# Editing a nanobody against a nuclear transport factor 2 family protein

The target is a nuclear transport factor 2 family protein from Gammaproteobacteria.

Target sequence: MEHTLIQAVIDAEQQLRSAMVCSNIETLHDLLADELIFINHLGHRVSKQEDIALHQSGLLSITSIALSGMQVHAYGDCGLVHVNADITANYQGAESNGCFAFSRVWLKKGQKVQVISAQSTPVVA

Starting nanobody, numbered sequentially along the chain: QLQLVESGGGLVQAGGSMRLSCAASRNIRNYVVGWHRQAPGKQRELVAKIVFGFSKYADSVKGRFTISRDNTKNTVYLQMNSLKVEDTAVYYCAASELNSTEEYWGQGTQVTVSS

A model of the two together, with the target as the first chain:
Amino acid sequence: MEHTLIQAVIDAEQQLRSAMVCSNIETLHDLLADELIFINHLGHRVSKQEDIALHQSGLLSITSIALSGMQVHAYGDCGLVHVNADITANYQGAESNGCFAFSRVWLKKGQKVQVISAQSTPVVA
Amino acid sequence: QLQLVESGGGLVQAGGSMRLSCAASRNIRNYVVGWHRQAPGKQRELVAKIVFGFSKYADSVKGRFTISRDNTKNTVYLQMNSLKVEDTAVYYCAASELNSTEEYWGQGTQVTVSS
């Protein structure tokens, strides 16, 4: 297990959280792979370009993300992340608040890591 | 450099329907496109916006208006149903490319709803 990959993924997860809350388009471009498929909390398949467009247009506005229970495992050049997120957000004009279980796959690409796959599942109380 | 031309406006009775079109001079797949309106003496307000298959509406038009796009015709539509006198305004199409701060605006089309 390469601990530098795990630490890079942990750091990238914090950068991703901050970028989503701030709608930091440049950082999102750096962290999301061009081939990304994200399956969101409604089951929609969202590409990198679509995810960035949601932030840029204001159709997705995230007020807060509080992460808990993060687990990171390394498999070769991949970092597998499982984490819960308490999110306050507005999505396409509707409140989209809740707790979500995320699975993300980060891939080492040269000196950086990028998300190549992600899925969000609502946590039912 | 992007040109936007609105059409479809005019006079309509309250309760009626009308469809506005915004024709773009080139492919707008990677653009955020919105309809705005400005009534006399009021500030311009967002009516609806669309990017890819995602959309958002002003509260005053939810359930009555539908924004859609046809990328093969480089056109965005605003279908307006159950029109009210307070919907009377000049309607403008606006677009901005993803990863750009530049906005493009059409000249506007007048919509007048009579009682």

None of these binders has been made or tested, so every structure and binding effect is a prediction.

## CDR2 and CDR3 at the target's A53 and Q56

Is V51->T likely to strengthen binding? No, it is predicted to weaken it greatly. V51 in CDR2 rests against the target's helical residue A53, and with threonine the binder has no reliable modelled position. Threonine is about the size of valine but trades a methyl for a hydroxyl, which suggests that this spot needs a nonpolar group. The starting design remains the parent sequence, the best so far and the basis for the next edit.

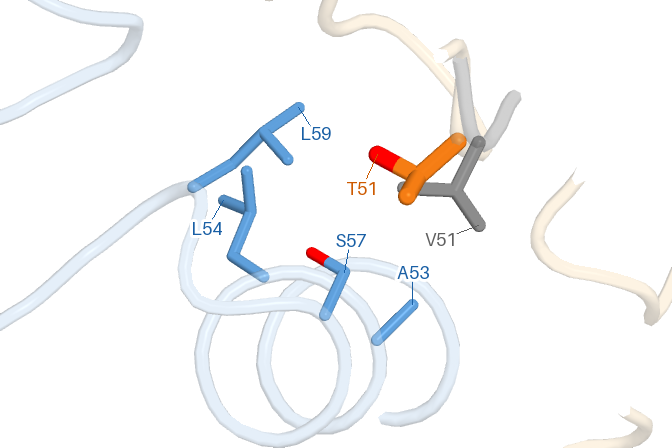
V51->T laid onto the earlier pose near target A53, L54, S57 and L59, with the old side chain gray, the new one orange and target residues blue. In every panel, a dashed line is a polar contact in that particular model; the description keeps to bonds found in a majority of the models.

Is L98->I good or bad for binding? Neither, by prediction. L98 in CDR3 touches the target's A53. Isoleucine keeps that contact and reaches target Q56, while the binder's K49 settles against target S57. The added contacts bring no clear benefit, and leucine stays.

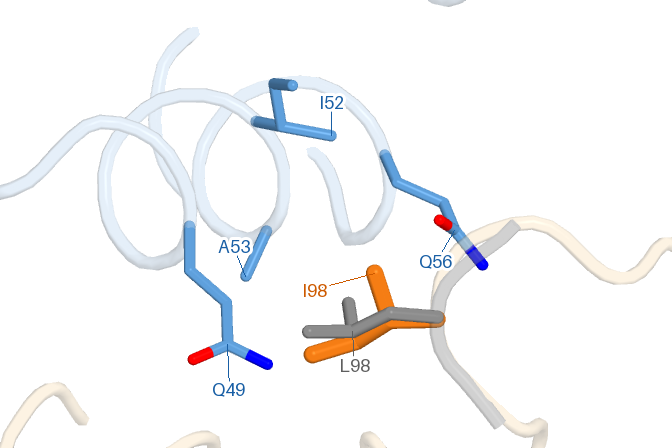
L98->I beside target Q49, I52, A53 and Q56.

Is the E97->H variant worth synthesizing for tighter binding? No, it is expected to bind worse. E97 in CDR3 only grazes the target's Q56, yet with histidine the binder cannot be placed with confidence. So faint a contact does not explain the loss, and the edit is dropped.

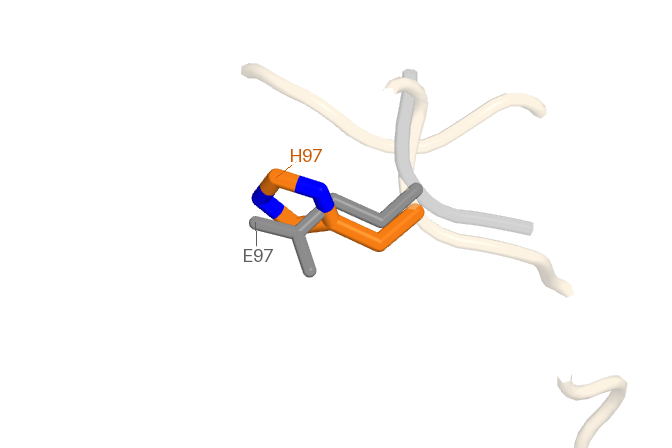
E97->H, with no target residue near enough to show.

## CDR1 and the edges of the interface

Does the binder attach better after V32->I? Yes, it is predicted to attach better. V32 in CDR1 lies against the target's S57, and isoleucine touches both S57 and Q56. Its extra carbon plausibly fills space beside the target helix while preserving valine's branched, nonpolar character. I32 joins the parent sequence.

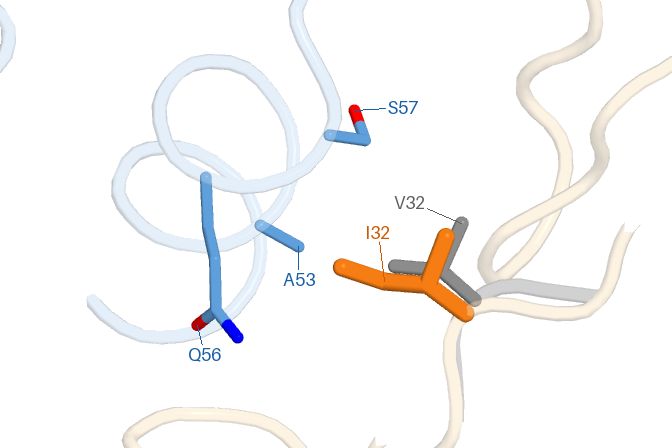
V32->I beside target A53, Q56 and S57.

Does S96->Q make the binder less effective? No, the prediction makes it more effective. S96 in CDR3 has no consistent contact with the target, while the longer glutamine just brushes target Q56. That hardly accounts for the gain, so an effect on the loop's shape is possible. Q96 is carried forward alongside I32.

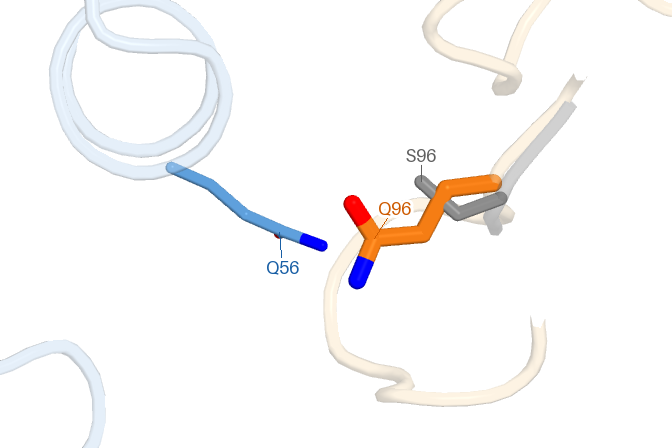
S96->Q beside target Q56.

Is G53->S likely to strengthen binding? No, the computed effect is neutral. Glycine and serine at this CDR2 position both make only glancing contact with the target's Q92. There seems to be room for a small side chain but little for it to do, and G53 stays.

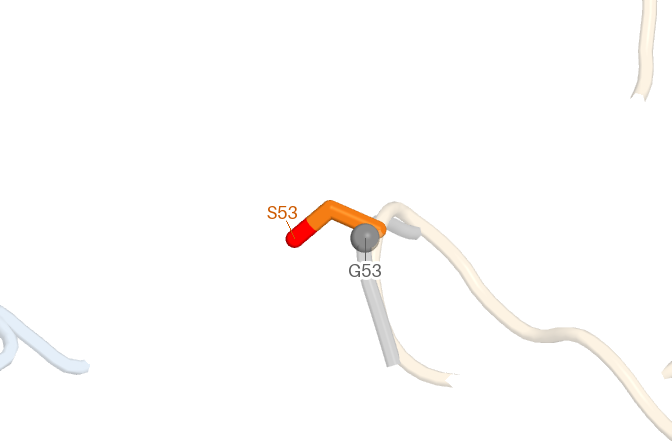
G53->S, with no target residue close enough to draw.

## Along the target helix and its Q92 loop

Is L98->Y good or bad for binding? Very bad, according to the prediction. Leucine touches the target's A53, whereas tyrosine spreads across Q49, I52 and A53. Since isoleucine is tolerated here, the large ring or its hydroxyl may fit poorly against the helix despite touching more of it. The parent sequence keeps L98.

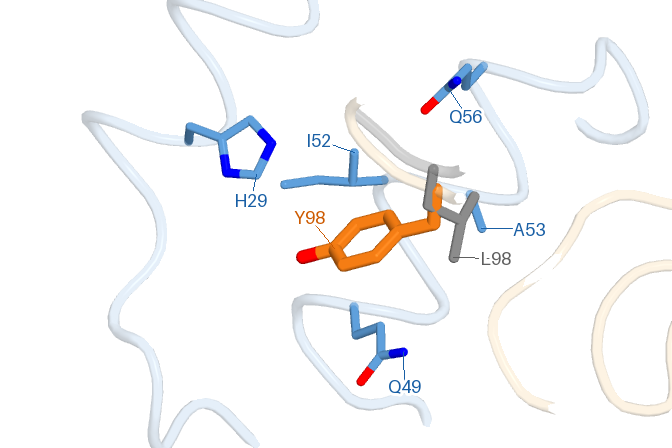
L98->Y beside target H29, Q49, I52, A53 and Q56.

Is the F54->H variant worth making for tighter binding? No, it is predicted to bind far worse. F54 in CDR2 lies against the target's E50, L54 and Q92, bridging helix and loop. Histidine keeps target L54 and hydrogen-bonds to Q92, but loses E50, and the backbone of binder S55 loses its own bond to Q92. A smaller, more polar ring seems to fill this space poorly, so F54 stays.

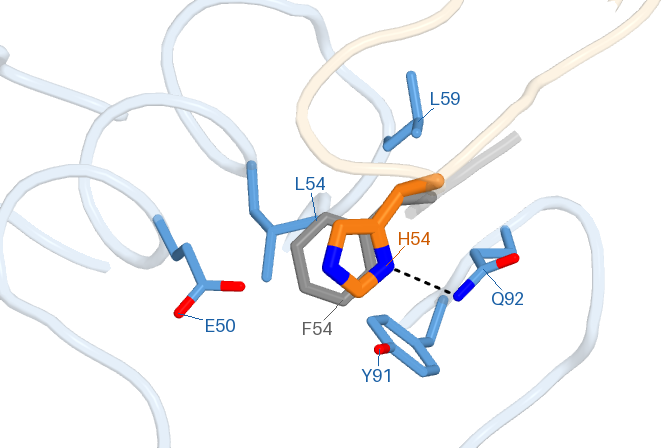
F54->H among target E50, L54, L59, Y91 and Q92.

Does the binder attach better after F52->K? No, its modelled attachment is much poorer. The ring of F52 in CDR2 covers the target's Q49, E50 and A53, and with lysine no dependable arrangement emerges. Although a positive charge might look attractive beside E50, the broad, flat ring probably matters more. The edit is discarded.

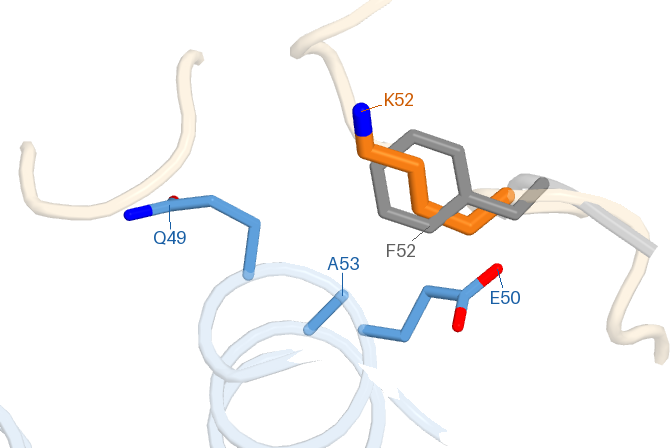
F52->K beside target Q49, E50 and A53.

Does S55->H make the binder less effective? Yes, far less in the prediction. S55 in CDR2 hydrogen-bonds to the target's Q92 through its backbone, and histidine leaves the binder's placement uncertain. Histidine has the same backbone atoms, so its bulk may disturb the turn that presents them. S55 is retained.

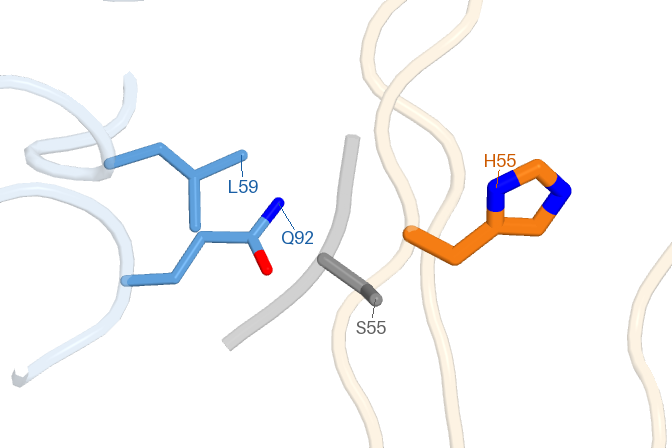
S55->H beside target L59 and Q92.

## CDR3 at the target's Q56 and H29

Is E97->Q likely to strengthen binding? No, it is expected to be neutral. In the current parent sequence, the backbone of E97 hydrogen-bonds to the target's Q56, and glutamine preserves that bond. The negative charge appears dispensable, hinting that histidine's earlier trouble comes from its shape, although that round uses a different parent sequence. E97 stays.

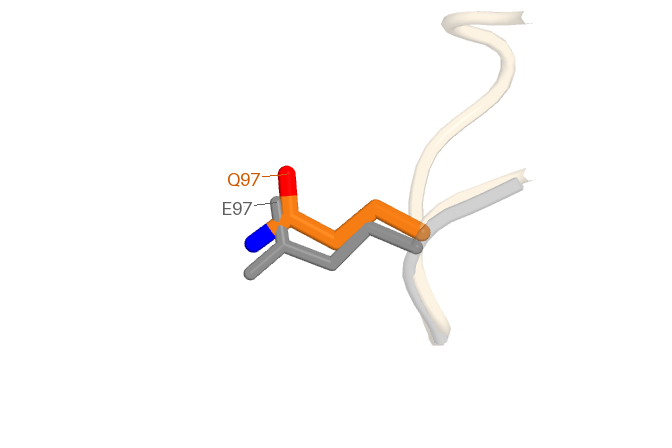
E97->Q, with no target residue within drawing range.

Is N99->L good or bad for binding? Good, by prediction. N99 in CDR3 touches and hydrogen-bonds to the target's H29, while its backbone bonds to Q56. Leucine gives up the bond to H29 but still lies against it, keeps the backbone bond and adds contact with target I52. Covering this partly nonpolar patch seems to be worth more than the lost hydrogen bond. L99 joins I32 and Q96 in the parent sequence.

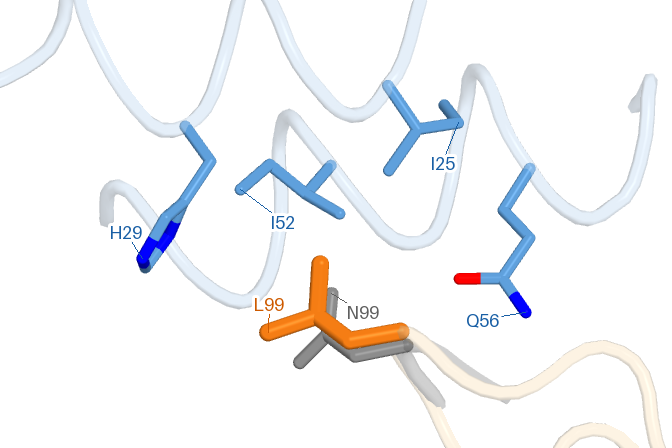
N99->L among target I25, H29, I52 and Q56.

## CDR2 around the target's L54, L59 and Q92

Is the F54->Y variant worth synthesizing for tighter binding? Probably not, as predicted binding looks unchanged. Tyrosine meets the target's E50, L54 and Q92 just as phenylalanine does. The shared six-membered ring appears to do the work, with the hydroxyl adding little. F54 remains.

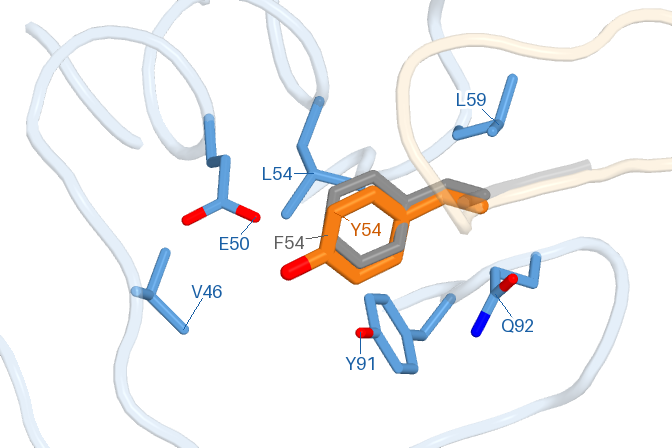
F54->Y among target E50, L54, L59, Y91 and Q92.

Does the binder attach better after K56->H? No, it is computed to attach less well. Both side chains at this CDR2 position lean on the target's L59, but with histidine the binder's K49 no longer rests against target S57. Lysine's long, flexible chain may let its neighbours settle better than a ring does. K56 is kept.

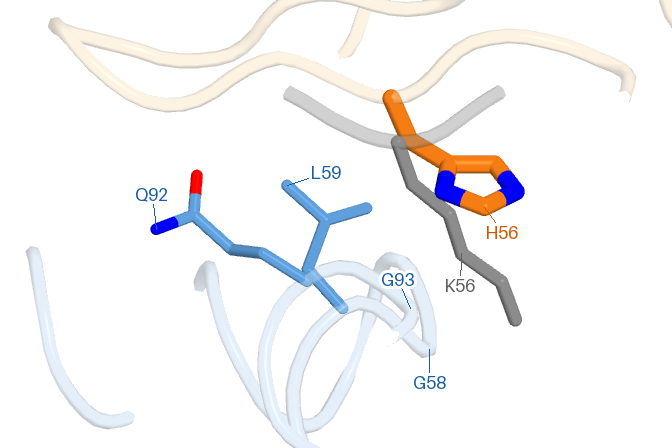
K56->H beside target G58, L59, Q92 and G93.

Does F54->W make the binder less effective? Yes, predicted binding weakens. Tryptophan keeps the target's E50 and L54 but exchanges Q92 for L59, and the backbone bond from binder S55 to Q92 disappears, as it does with histidine at position 54. The double ring may be too large to preserve the local geometry, and the edit is dropped.

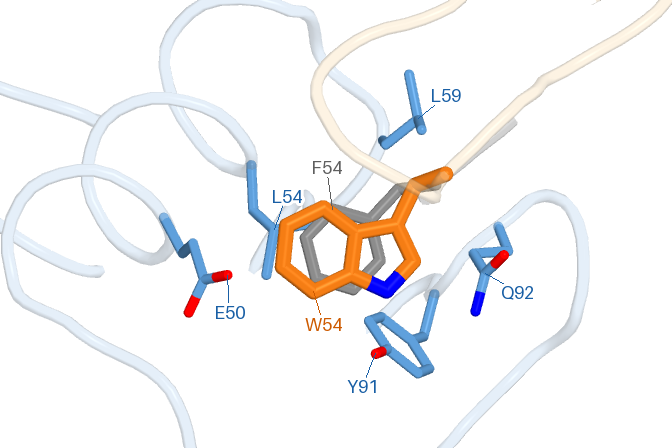
F54->W among target E50, L54, L59, Y91 and Q92.

Is K49->E likely to strengthen binding? No, it is expected to weaken it sharply. K49 in CDR2 hydrogen-bonds to the backbone of the target's S57 and lies against S57 and L59. With glutamate the binder sits differently, touching target Y91 and hydrogen-bonding to Y91 and Q92. Charged glutamate cannot donate a hydrogen bond to a backbone carbonyl as lysine can, so the edit probably removes an anchor. K49 stays.

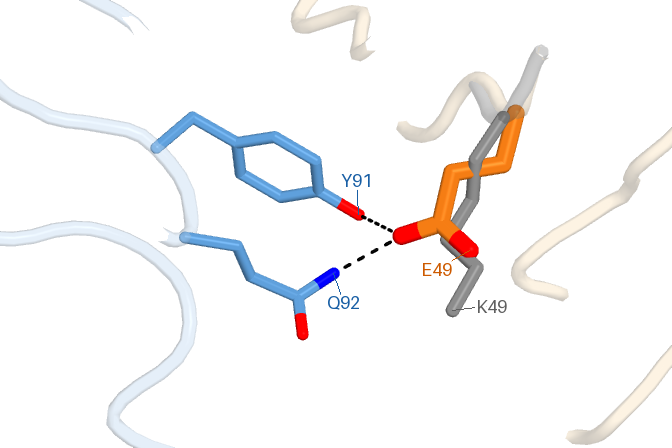
K49->E near target Y91 and Q92, with the old binder laid onto the new pose.

## CDR3 and CDR2 along the target helix

With I32, Q96 and L99 now in place, is L98->I good or bad for binding? Again neither, by prediction. In this round, leucine and isoleucine both contact just the target's A53. Either aliphatic shape seems adequate, and the parent sequence is unchanged.

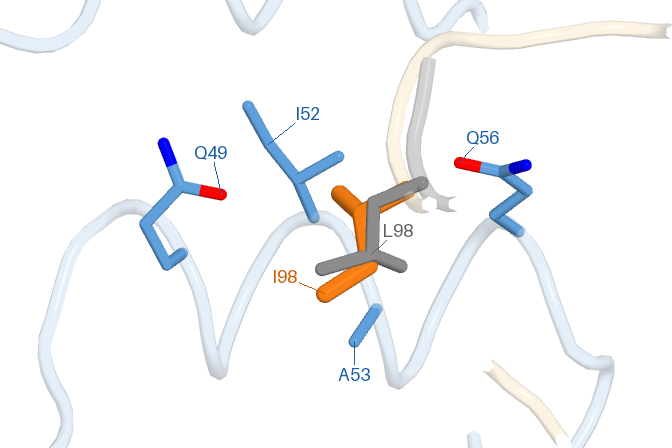
L98->I near target Q49, I52, A53 and Q56.

Is the F54->G variant worth making for tighter binding? No, it is expected to bind far worse. Glycine removes the ring that meets the target's E50, L54 and Q92, and the modelled complex becomes unreliable. Lost surface and a floppier loop could both contribute. F54 is retained, and together its variants suggest a space suited to a six-membered aromatic ring.

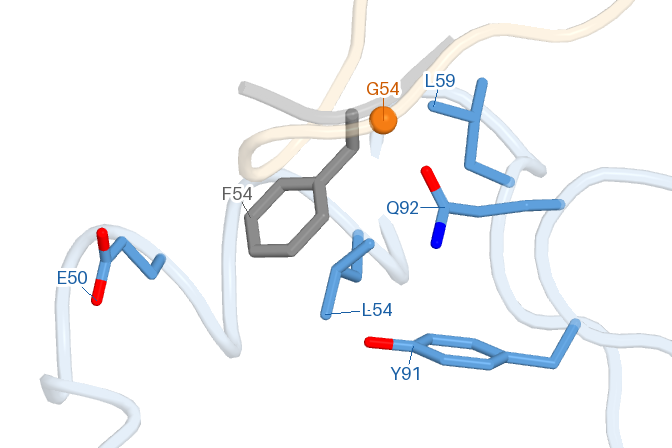
F54->G laid onto the earlier pose among target E50, L54, L59, Y91 and Q92.

Does the binder attach better after S100->K? No, it is predicted to attach about as before. Serine and lysine at this CDR3 position both hydrogen-bond to the target's Q56 through the backbone, which probably explains why the added length and charge matter little. S100 stays.

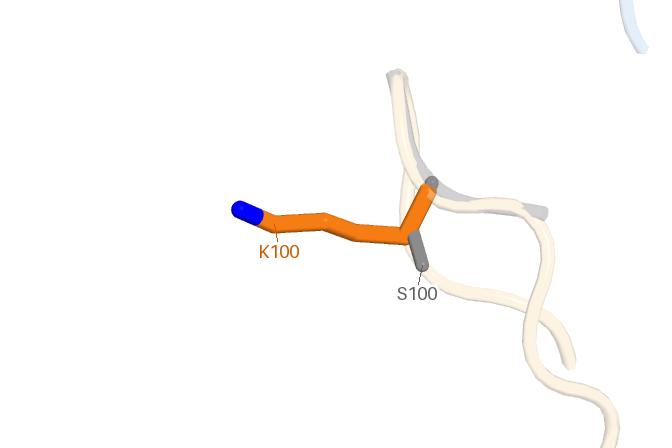
S100->K, with no target residue near enough to show.

## The whole interface

The best design carries V32->I, S96->Q and N99->L. It is predicted to bind far better than the starting nanobody, and its interface is modelled with confidence.

Final sequence: QLQLVESGGGLVQAGGSMRLSCAASRNIRNYIVGWHRQAPGKQRELVAKIVFGFSKYADSVKGRFTISRDNTKNTVYLQMNSLKVEDTAVYYCAAQELLSTEEYWGQGTQVTVSS

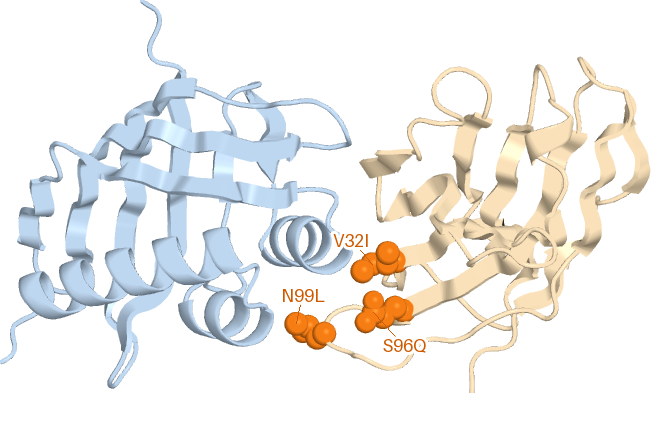
The final complex, with the target pale blue, the binder pale orange and the changed side chains I32, Q96 and L99 as orange spheres.

The predictions favor a binder that covers the target helix from Q49 to S57 with nonpolar side chains of the right size. In CDR2, that means valine at 51 against target A53, phenylalanine at 52 across Q49, E50 and A53, and phenylalanine or tyrosine at 54 between E50, L54 and Q92. Around these, they favor lysine at 49 bonding to the backbone of target S57, a small serine at 55 with its backbone bonded to Q92, and lysine at 56 against L59.

In CDR1 and CDR3, they favor aliphatic side chains: isoleucine at 32 against target Q56 and S57, leucine or isoleucine at 98 against A53, and leucine at 99 against H29 and I52. Glutamine at 96 is also favored, for reasons the contacts leave unclear. The backbone at binder positions 97, 99 and 100 holds target Q56, and glutamine at 97 or lysine at 100 is tolerated.

The predictions disfavor a hydroxyl at binder position 51, lysine in place of the ring at 52, charge reversal at 49, tyrosine at 98, and histidine at 55, 56 or 97. At 54, they argue against shrinking the ring, doubling it or removing it.